Designing a minibinder against dTDP-6-deoxy-3,4-keto-hexulose isomerase

The target is dTDP-6-deoxy-3,4-keto-hexulose isomerase, a bacterial protein.

Target sequence: MIHPLSDVQSTQIGEGTKIWQFAVVLEGAVIGANCNINCHTFVENRVVIGDNVTIKSGVYLWDGVIIESDAFIGPCVTFVNNPFPRSKHYPEKHIGAKVCKGASIGANATIMGGIIVGEYAMVGAGSVVTKNVPPRALVVGVPAKVIGWLNEDGTKMRHDGSYYIGSDSSKWHVVNNNIEQL

Starting binder, 66 residues: SNYEDYFTLDQFLEYANILVQKAQDYLSDYDDDDLDFDADAYDENTLKMTVTTAKGKVFKFYATKQ

Folding the sequences together gives this model.
Amino acid sequence: MIHPLSDVQSTQIGEGTKIWQFAVVLEGAVIGANCNINCHTFVENRVVIGDNVTIKSGVYLWDGVIIESDAFIGPCVTFVNNPFPRSKHYPEKHIGAKVCKGASIGANATIMGGIIVGEYAMVGAGSVVTKNVPPRALVVGVPAKVIGWLNEDGTKMRHDGSYYIGSDSSKWHVVNNNIEQL
Amino acid sequence: SNYEDYFTLDQFLEYANILVQKAQDYLSDYDDDDLDFDADAYDENTLKMTVTTAKGKVFKFYATKQ
Repeated sequence: MIHPLSDVQSTQIGEGTKIWQFAVVLEGAVIGANCNINCHTFVENRVVIGDNVTIKSGVYLWDGVIIESDAFIGPCVTFVNNPFPRSKHYPEKHIGAKVCKGASIGANATIMGGIIVGEYAMVGAGSVVTKNVPPRALVVGVPAKVIGWLNEDGTKMRHDGSYYIGSDSSKWHVVNNNIEQL
Repeated sequence: SNYEDYFTLDQFLEYANILVQKAQDYLSDYDDDDLDFDADAYDENTLKMTVTTAKGKVFKFYATKQ
């Protein structure tokens, strides 16, 4: 369903996707199936969104941003694509972020340009993300720091003194700032 | 997970954010890439953050529900 009060110029929108009032989706944007594109959102011409994605209100996705399937983007999340802005200075290339499969971004978080938020990672609300977020990492703060590691369902792994323990009793360890299953 | 027994996700993130700031202030002389942070419940009212340095030194920080 595309709400009649939206401005949807793209024809590349998957089945079952809902686009609500005052959303703007420019020509050329790609949105997969079963997405929810909430009110007061902006999707620029070269943005690519996968399947089963939720974009909450007040999110503006600029050229260069990629949102993979199953991602959740909370309200008022800011994606930065110009690290040194000056009025009427138009850089040749904008550096967009990538939100990988199943990742969740909490409300009012800021994602700096060029950042990759890894698969099934979670960014805590209000965080400022200045470095790539490893897959399955839970990050919070300004600047954001890894404070734990997650199962695919978003529950936190516990640390038993030697290993991180998944919800299925799998054992994991951190190598080079990434979680790896043994 | 231990925190889920005592904290909502919102409470956990709120107190974890406080502890990140507290740890960063105290450990400002350390390179952030050399610190491994882990937050979890200490008890029903208290979140604990453990910060381990690359050399294995351990710091602990606590935040208690109001």

The structures are computer models, and every verdict on binding is read from a predicted score for the interface; nothing here is measured.

1. The first trial tests D38->F/D40->Y/M49->W. D38 and D40, on the binder's first strand, each form a salt bridge with the target's K156, while M49 on the second strand packs against the target's I147. Can three aromatic side chains take over these jobs?
Prediction: the effect is negative, and the starting design remains the working design. The model no longer places the binder with confidence, so no new contacts can be read. A likely reason is that two negative charges facing a lysine are gone, though the three changes can't be separated.

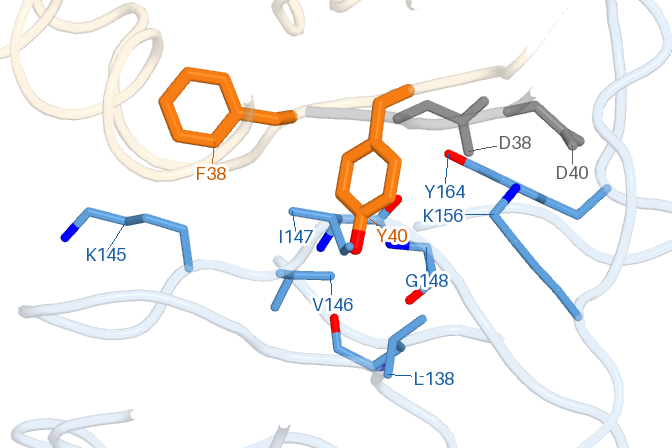
Close-up of D38->F and D40->Y laid onto the earlier design's pose, with old side chains gray, new ones orange and target residues blue, among them I147, K156 and Y164. In every panel, a dashed line is a polar contact in that particular model; the description keeps to bonds found in a majority of the models.

2. N17->H is a single change on the binder's first helix. N17 sits at the edge of the interface, making only slight contact with the target's V140 and G141. What does a histidine do here?
Prediction: affinity increases, and H17 enters the working design. The H17 side chain hydrogen-bonds to the backbone of the target's A125 and packs against V140 and G141. Elsewhere, the side chain of binder E4 gains a hydrogen bond to the backbone of K156, while S1 loses its contact with that lysine. The likely reason is that histidine is larger than asparagine and still polar, so it can both pack and hydrogen-bond.

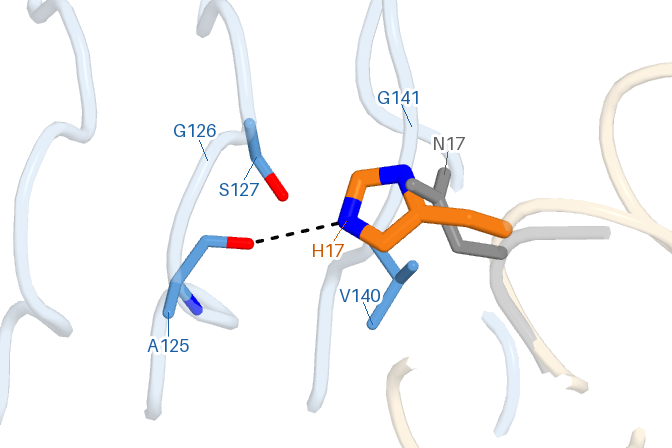
Close-up of N17->H, with target residues A125, G126, S127, V140 and G141.

3. F37->N/D38->I/D40->E changes three neighbors on the first strand. F37 packs on the target's I147, and the two aspartates hold K156 through salt bridges. Is one acid, now a glutamate, enough if the aromatic ring and the other acid go?
Prediction: the combination is deleterious, and the working design stays as it was. The binder's placement becomes uncertain, leaving no dependable contacts to describe. Swapping a ring for a polar side chain next to isoleucine, and an acid for a nonpolar one next to lysine, probably costs more than the remaining charge can repay; which change matters most is unknown.

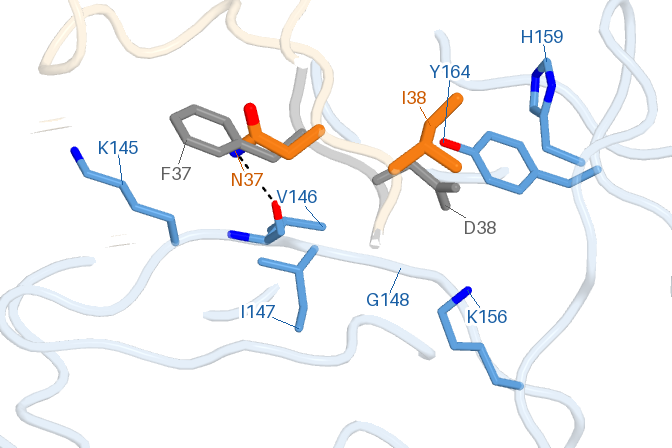
Close-up of F37->N and D38->I, with target residues including K145, I147, K156 and Y164.

4. F12->E/H17->N/F37->Y spans the helix and the first strand. F12 packs on the target's L138 and I147, H17 bonds to the backbone of A125 and packs on V140 and G141, and F37 packs on I147. How does the interface respond when all three change?
Prediction: affinity decreases sharply, and the changes are dropped. The model finds no reliable placement for this version. One plausible cause is the negative charge of E12 among nonpolar target residues, but the return to N17 may contribute too.

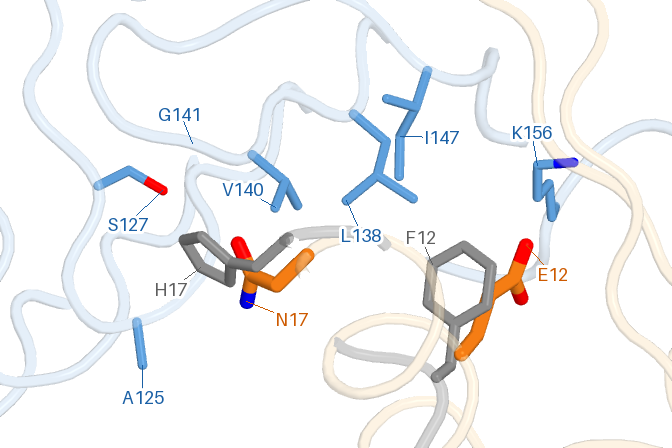
Close-up of F12->E and H17->N, with target residues including A125, L138, V140 and I147.

5. Y3->W/L13->M/D38->L touches three regions. Y3, in the loop at the start of the binder, packs on the target's K156; L13, on the helix, packs on G124; D38 forms its salt bridge with K156. Do these larger or more nonpolar choices serve the site?
Prediction: the effect is strongly negative, and the working design is kept. The complex is no longer modelled with confidence. Losing the charge of D38 beside K156 is a reasonable suspect, although the other two changes can't be cleared.

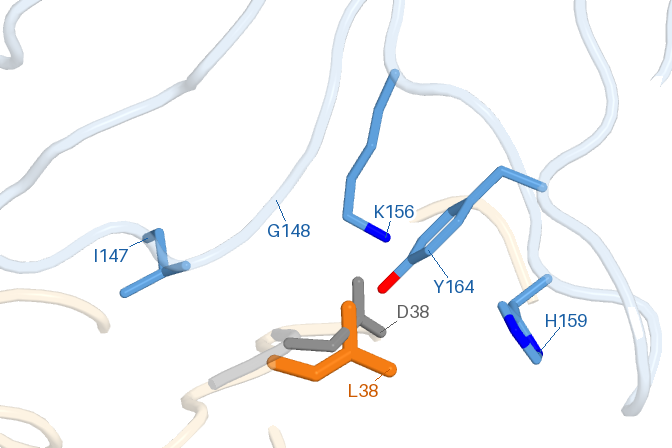
Close-up of D38->L, with target residues I147, G148, K156, H159 and Y164.

6. E4->K/D33->Y/D38->S replaces three acids. The E4 side chain hydrogen-bonds to the backbone of K156, D33 in a loop forms a salt bridge with the target's K131, and D38 pairs with K156. How much does the site depend on the binder's negative charge?
Prediction: the set is highly deleterious and isn't carried forward. Again the binder has no trustworthy position on the target. The shared feature is lost negative charge near target lysines, which probably weakens the attraction; the share of each change stays open.

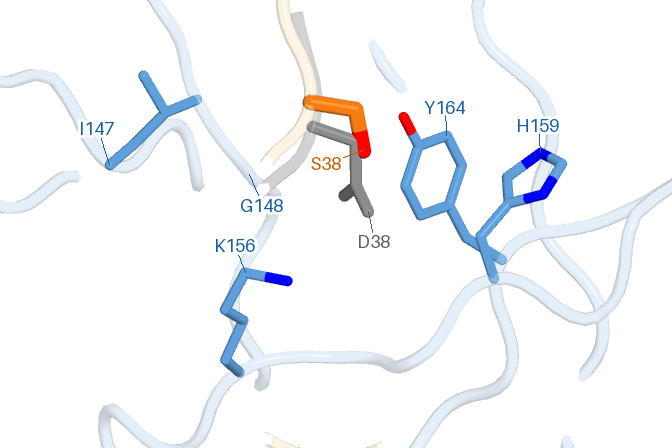
Close-up of D38->S, with target residues I147, G148, K156, H159 and Y164.

7. A16->Y/Q24->D/A39->F combines two helix positions with one on the first strand. A16 packs on the target's V140 and Q24 on K145. A39 packs on I147, and its backbone hydrogen-bonds to I147 and K156. Is there room for two big rings?
Prediction: affinity falls by a large margin, so the working design doesn't change. No confident arrangement of the complex emerges. Both alanines lie against the target, so the added bulk may not fit, but the trial doesn't show which change is responsible.

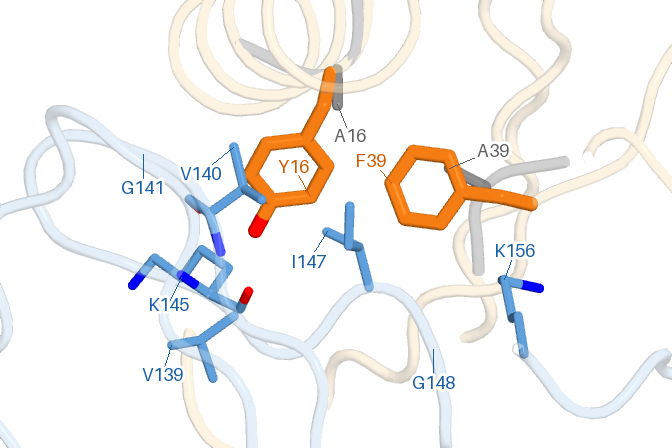
Close-up of A16->Y and A39->F laid onto the earlier design's pose, with target residues including V140, K145, I147 and K156.

8. L13->V is tried alone. L13 sits on the helix and packs on the target's G124. What follows from trimming this side chain while keeping it nonpolar?
Prediction: the change is beneficial, and V13 joins the working design. V13 keeps G124 and adds contacts with A125 and V140, while binder D32 gains a salt bridge with K131. The smaller, branched side chain probably suits this nonpolar patch better.

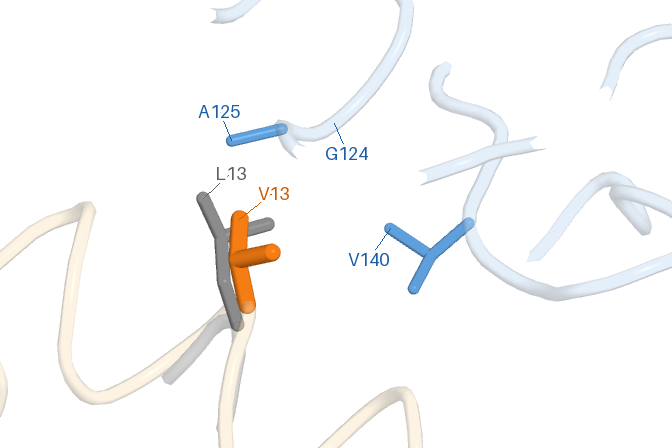
Close-up of L13->V, with target residues G124, A125 and V140.

9. D40->L is also a single change. On the first strand, D40 both packs on the target's K156 and forms a salt bridge with it. Can a nonpolar side chain of similar size stand in?
Prediction: the effect is negative, and large; D40 stays. The model loses its confident placement. Because nothing else changes, the loss belongs to this position, most likely because leucine can't offer K156 an opposite charge.

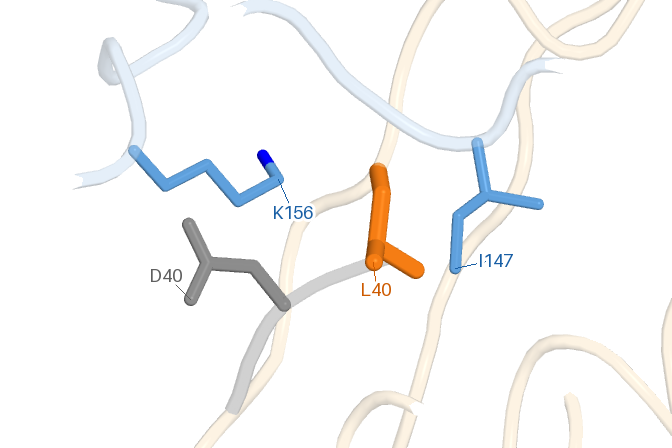
Close-up of D40->L laid onto the earlier design's pose, with target residues I147 and K156.

10. V20->Y tests one helix position. V20 packs on the target's K145. Does a larger side chain that can also hydrogen-bond improve on it?
Prediction: affinity decreases greatly, and V20 is retained. Yet Y20 does make contacts: it packs on G141 and K145, and its side chain hydrogen-bonds to the backbone of P143. At the same time Q24 loses its contact with K145, and D32 its salt bridge with K131. The bulkier ring perhaps gains its own contacts at its neighbors' expense.

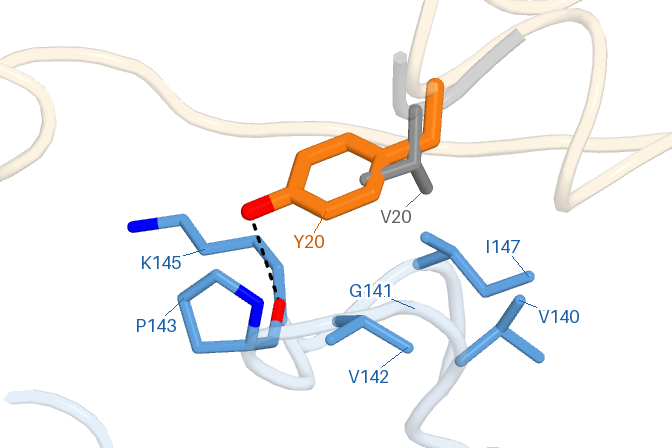
Close-up of V20->Y, with target residues including G141, P143, K145 and I147.

11. E14->F/D36->Q/A39->V mixes helix and strand. E14 has no steady contact with the target, D36 only grazes Y164, and A39 packs on I147 while its backbone bonds to I147 and K156. What does this trio add up to?
Prediction: the combination is beneficial, and all three changes are carried forward. V39 keeps every contact listed for A39, F14 still has no steady contact, and Q36 now grazes V174 instead. M49 loses its packing on I147. The contacts don't explain the gain, nor which change earns it.

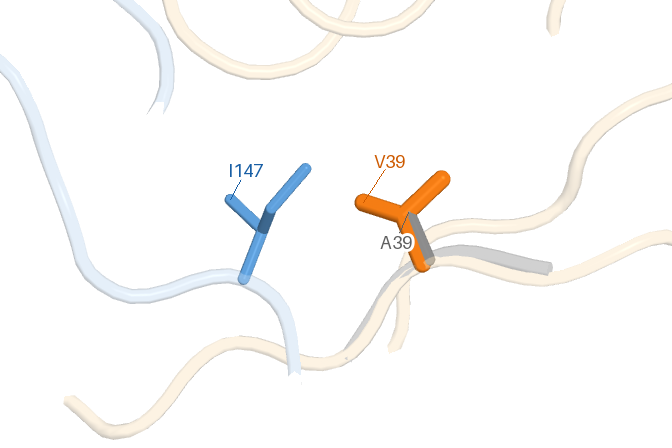
Close-up of A39->V, with target residue I147.

12. A16->L/V20->Q/Q21->A alters three helix positions. A16 packs on the target's V140, V20 packs on K145, and Q21 lies close to V142 with little real contact. Will this stretch accept a different mix of size and polarity?
Prediction: the trio is strongly deleterious, and the working design stands. The binder can't be placed reliably. Extra bulk at 16 or a polar side chain at 20 could each disturb the packing, but the trial doesn't tell them apart.

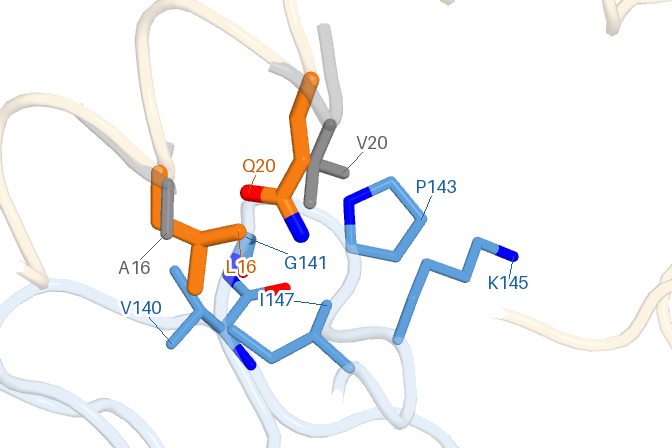
Close-up of A16->L and V20->Q laid onto the earlier design's pose, with target residues including V140, G141, K145 and I147.

13. Q24->L/F37->Y/K60->Y changes a helix residue and two strand residues. Q24 packs on the target's K145, F37 packs on K145 and I147, and K60, on the third strand, has no steady contact. Do these swaps alter the balance?
Prediction: affinity increases, and the three changes enter the working design. L24 and Y37 keep their predecessors' contacts, and Y60 still has none that is steady. The listed contacts are therefore unchanged and give no reason for the gain.

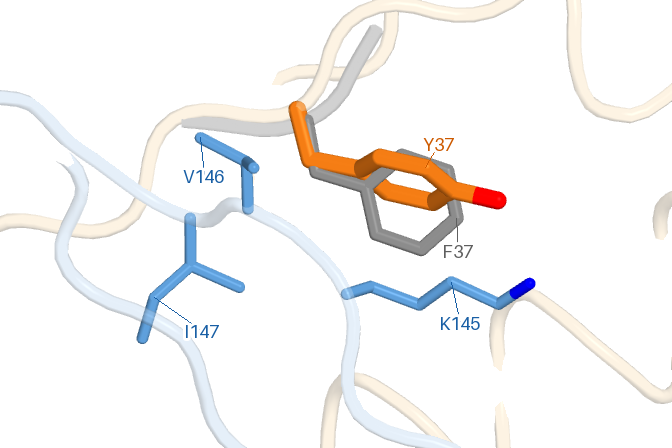
Close-up of F37->Y, with target residues K145, V146 and I147.

14. V39->A reverses one earlier change on its own. V39 packs on I147, and its backbone hydrogen-bonds to I147 and K156. Does the working design still need valine here?
Prediction: the effect is heavily negative, and V39 is kept. The binder shifts on the target, A39 has no steady contact, and L24 and Y37 both lose K145. Valine's larger nonpolar surface probably helps hold this version in place, although the starting design made the same strand contacts with alanine.

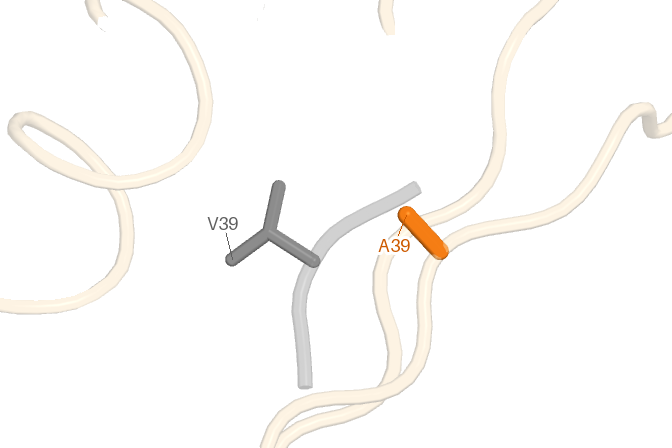
Close-up of V39->A with the old binder laid onto the new pose, where no target residue is close enough to be drawn.

15. L24->Y is a single change on the helix, where L24 packs on the target's K145. Would an aromatic ring do the same work?
Prediction: the change is deleterious, and L24 remains. Y24 has no steady contact with the target, so the packing on K145 is gone. The bulkier, more polar side chain probably fits less well here than leucine.

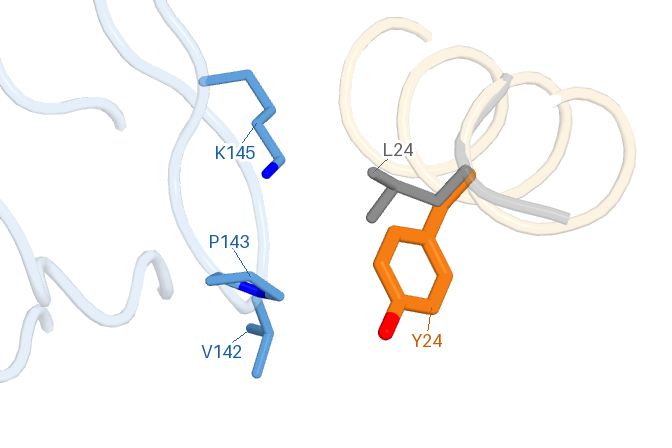
Close-up of L24->Y, with target residues V142, P143 and K145.

16. N2->H/E4->S/Y37->F joins two loop positions to one on the first strand. N2 lies near K156 and R158 with little contact, the E4 side chain hydrogen-bonds to the backbone of K156, and Y37 packs on K145 and I147. Is this exchange worthwhile?
Prediction: the effect is negative, and none of the changes is adopted. H2 packs on R158, F37 keeps both contacts of Y37, and F12 gains K156, but S4 has no steady contact. The lost hydrogen bond from E4 may outweigh the gains, though the trial doesn't isolate it.

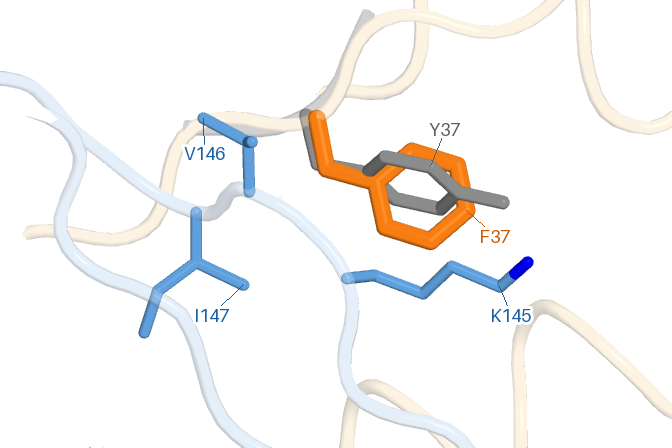
Close-up of Y37->F, with target residues K145, V146 and I147.

The best design overall is the working design left by trial 13. It carries L13->V, E14->F, N17->H, Q24->L, D36->Q, F37->Y, A39->V and K60->Y, and its predicted affinity is far higher than that of the starting design.

Final binder: SNYEDYFTLDQFVFYAHILVQKALDYLSDYDDDDLQYDVDAYDENTLKMTVTTAKGKVFYFYATKQ

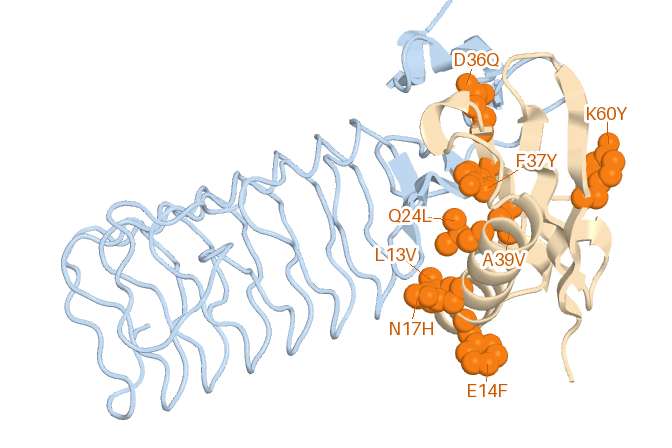
The whole final complex, with the target in pale blue, the binder in pale orange and the side chains that differ from the start as orange spheres.

What this target wants from a binder

The predictions favor negative charge opposite the target's lysines. D38 and D40 hold K156, D32 reaches K131 and K145, and D33 reaches K131. The evidence is clearest at D40, where leucine alone is costly. Every replacement of D38 fares badly, but always in company, as does the one replacement of D33. E4 appears useful for its side-chain bond to the backbone of K156, with the same caution.

Along the helix, the predictions favor modest nonpolar side chains: V13 against G124, A125 and V140, V20 against K145, and L24 against K145. Tyrosine alone does harm at both 20 and 24. A16 probably needs to stay small, since tyrosine and leucine both appear in failed combinations. F12 suits the nonpolar L138 and I147, and H17 adds a hydrogen bond to the backbone of A125 as well as packing.

On the first strand, V39 is favored in the final design, where alanine alone is harmful. An aromatic residue at 37 suits K145 and I147; phenylalanine and tyrosine make the same contacts, and no trial separates them.

What to avoid, then, is removing acids that face lysines, placing charge among the nonpolar contacts, and adding bulk to the helix face on the strength of one new contact. Trial 10 shows why: a residue can gain contacts of its own while the predicted interface as a whole gets worse.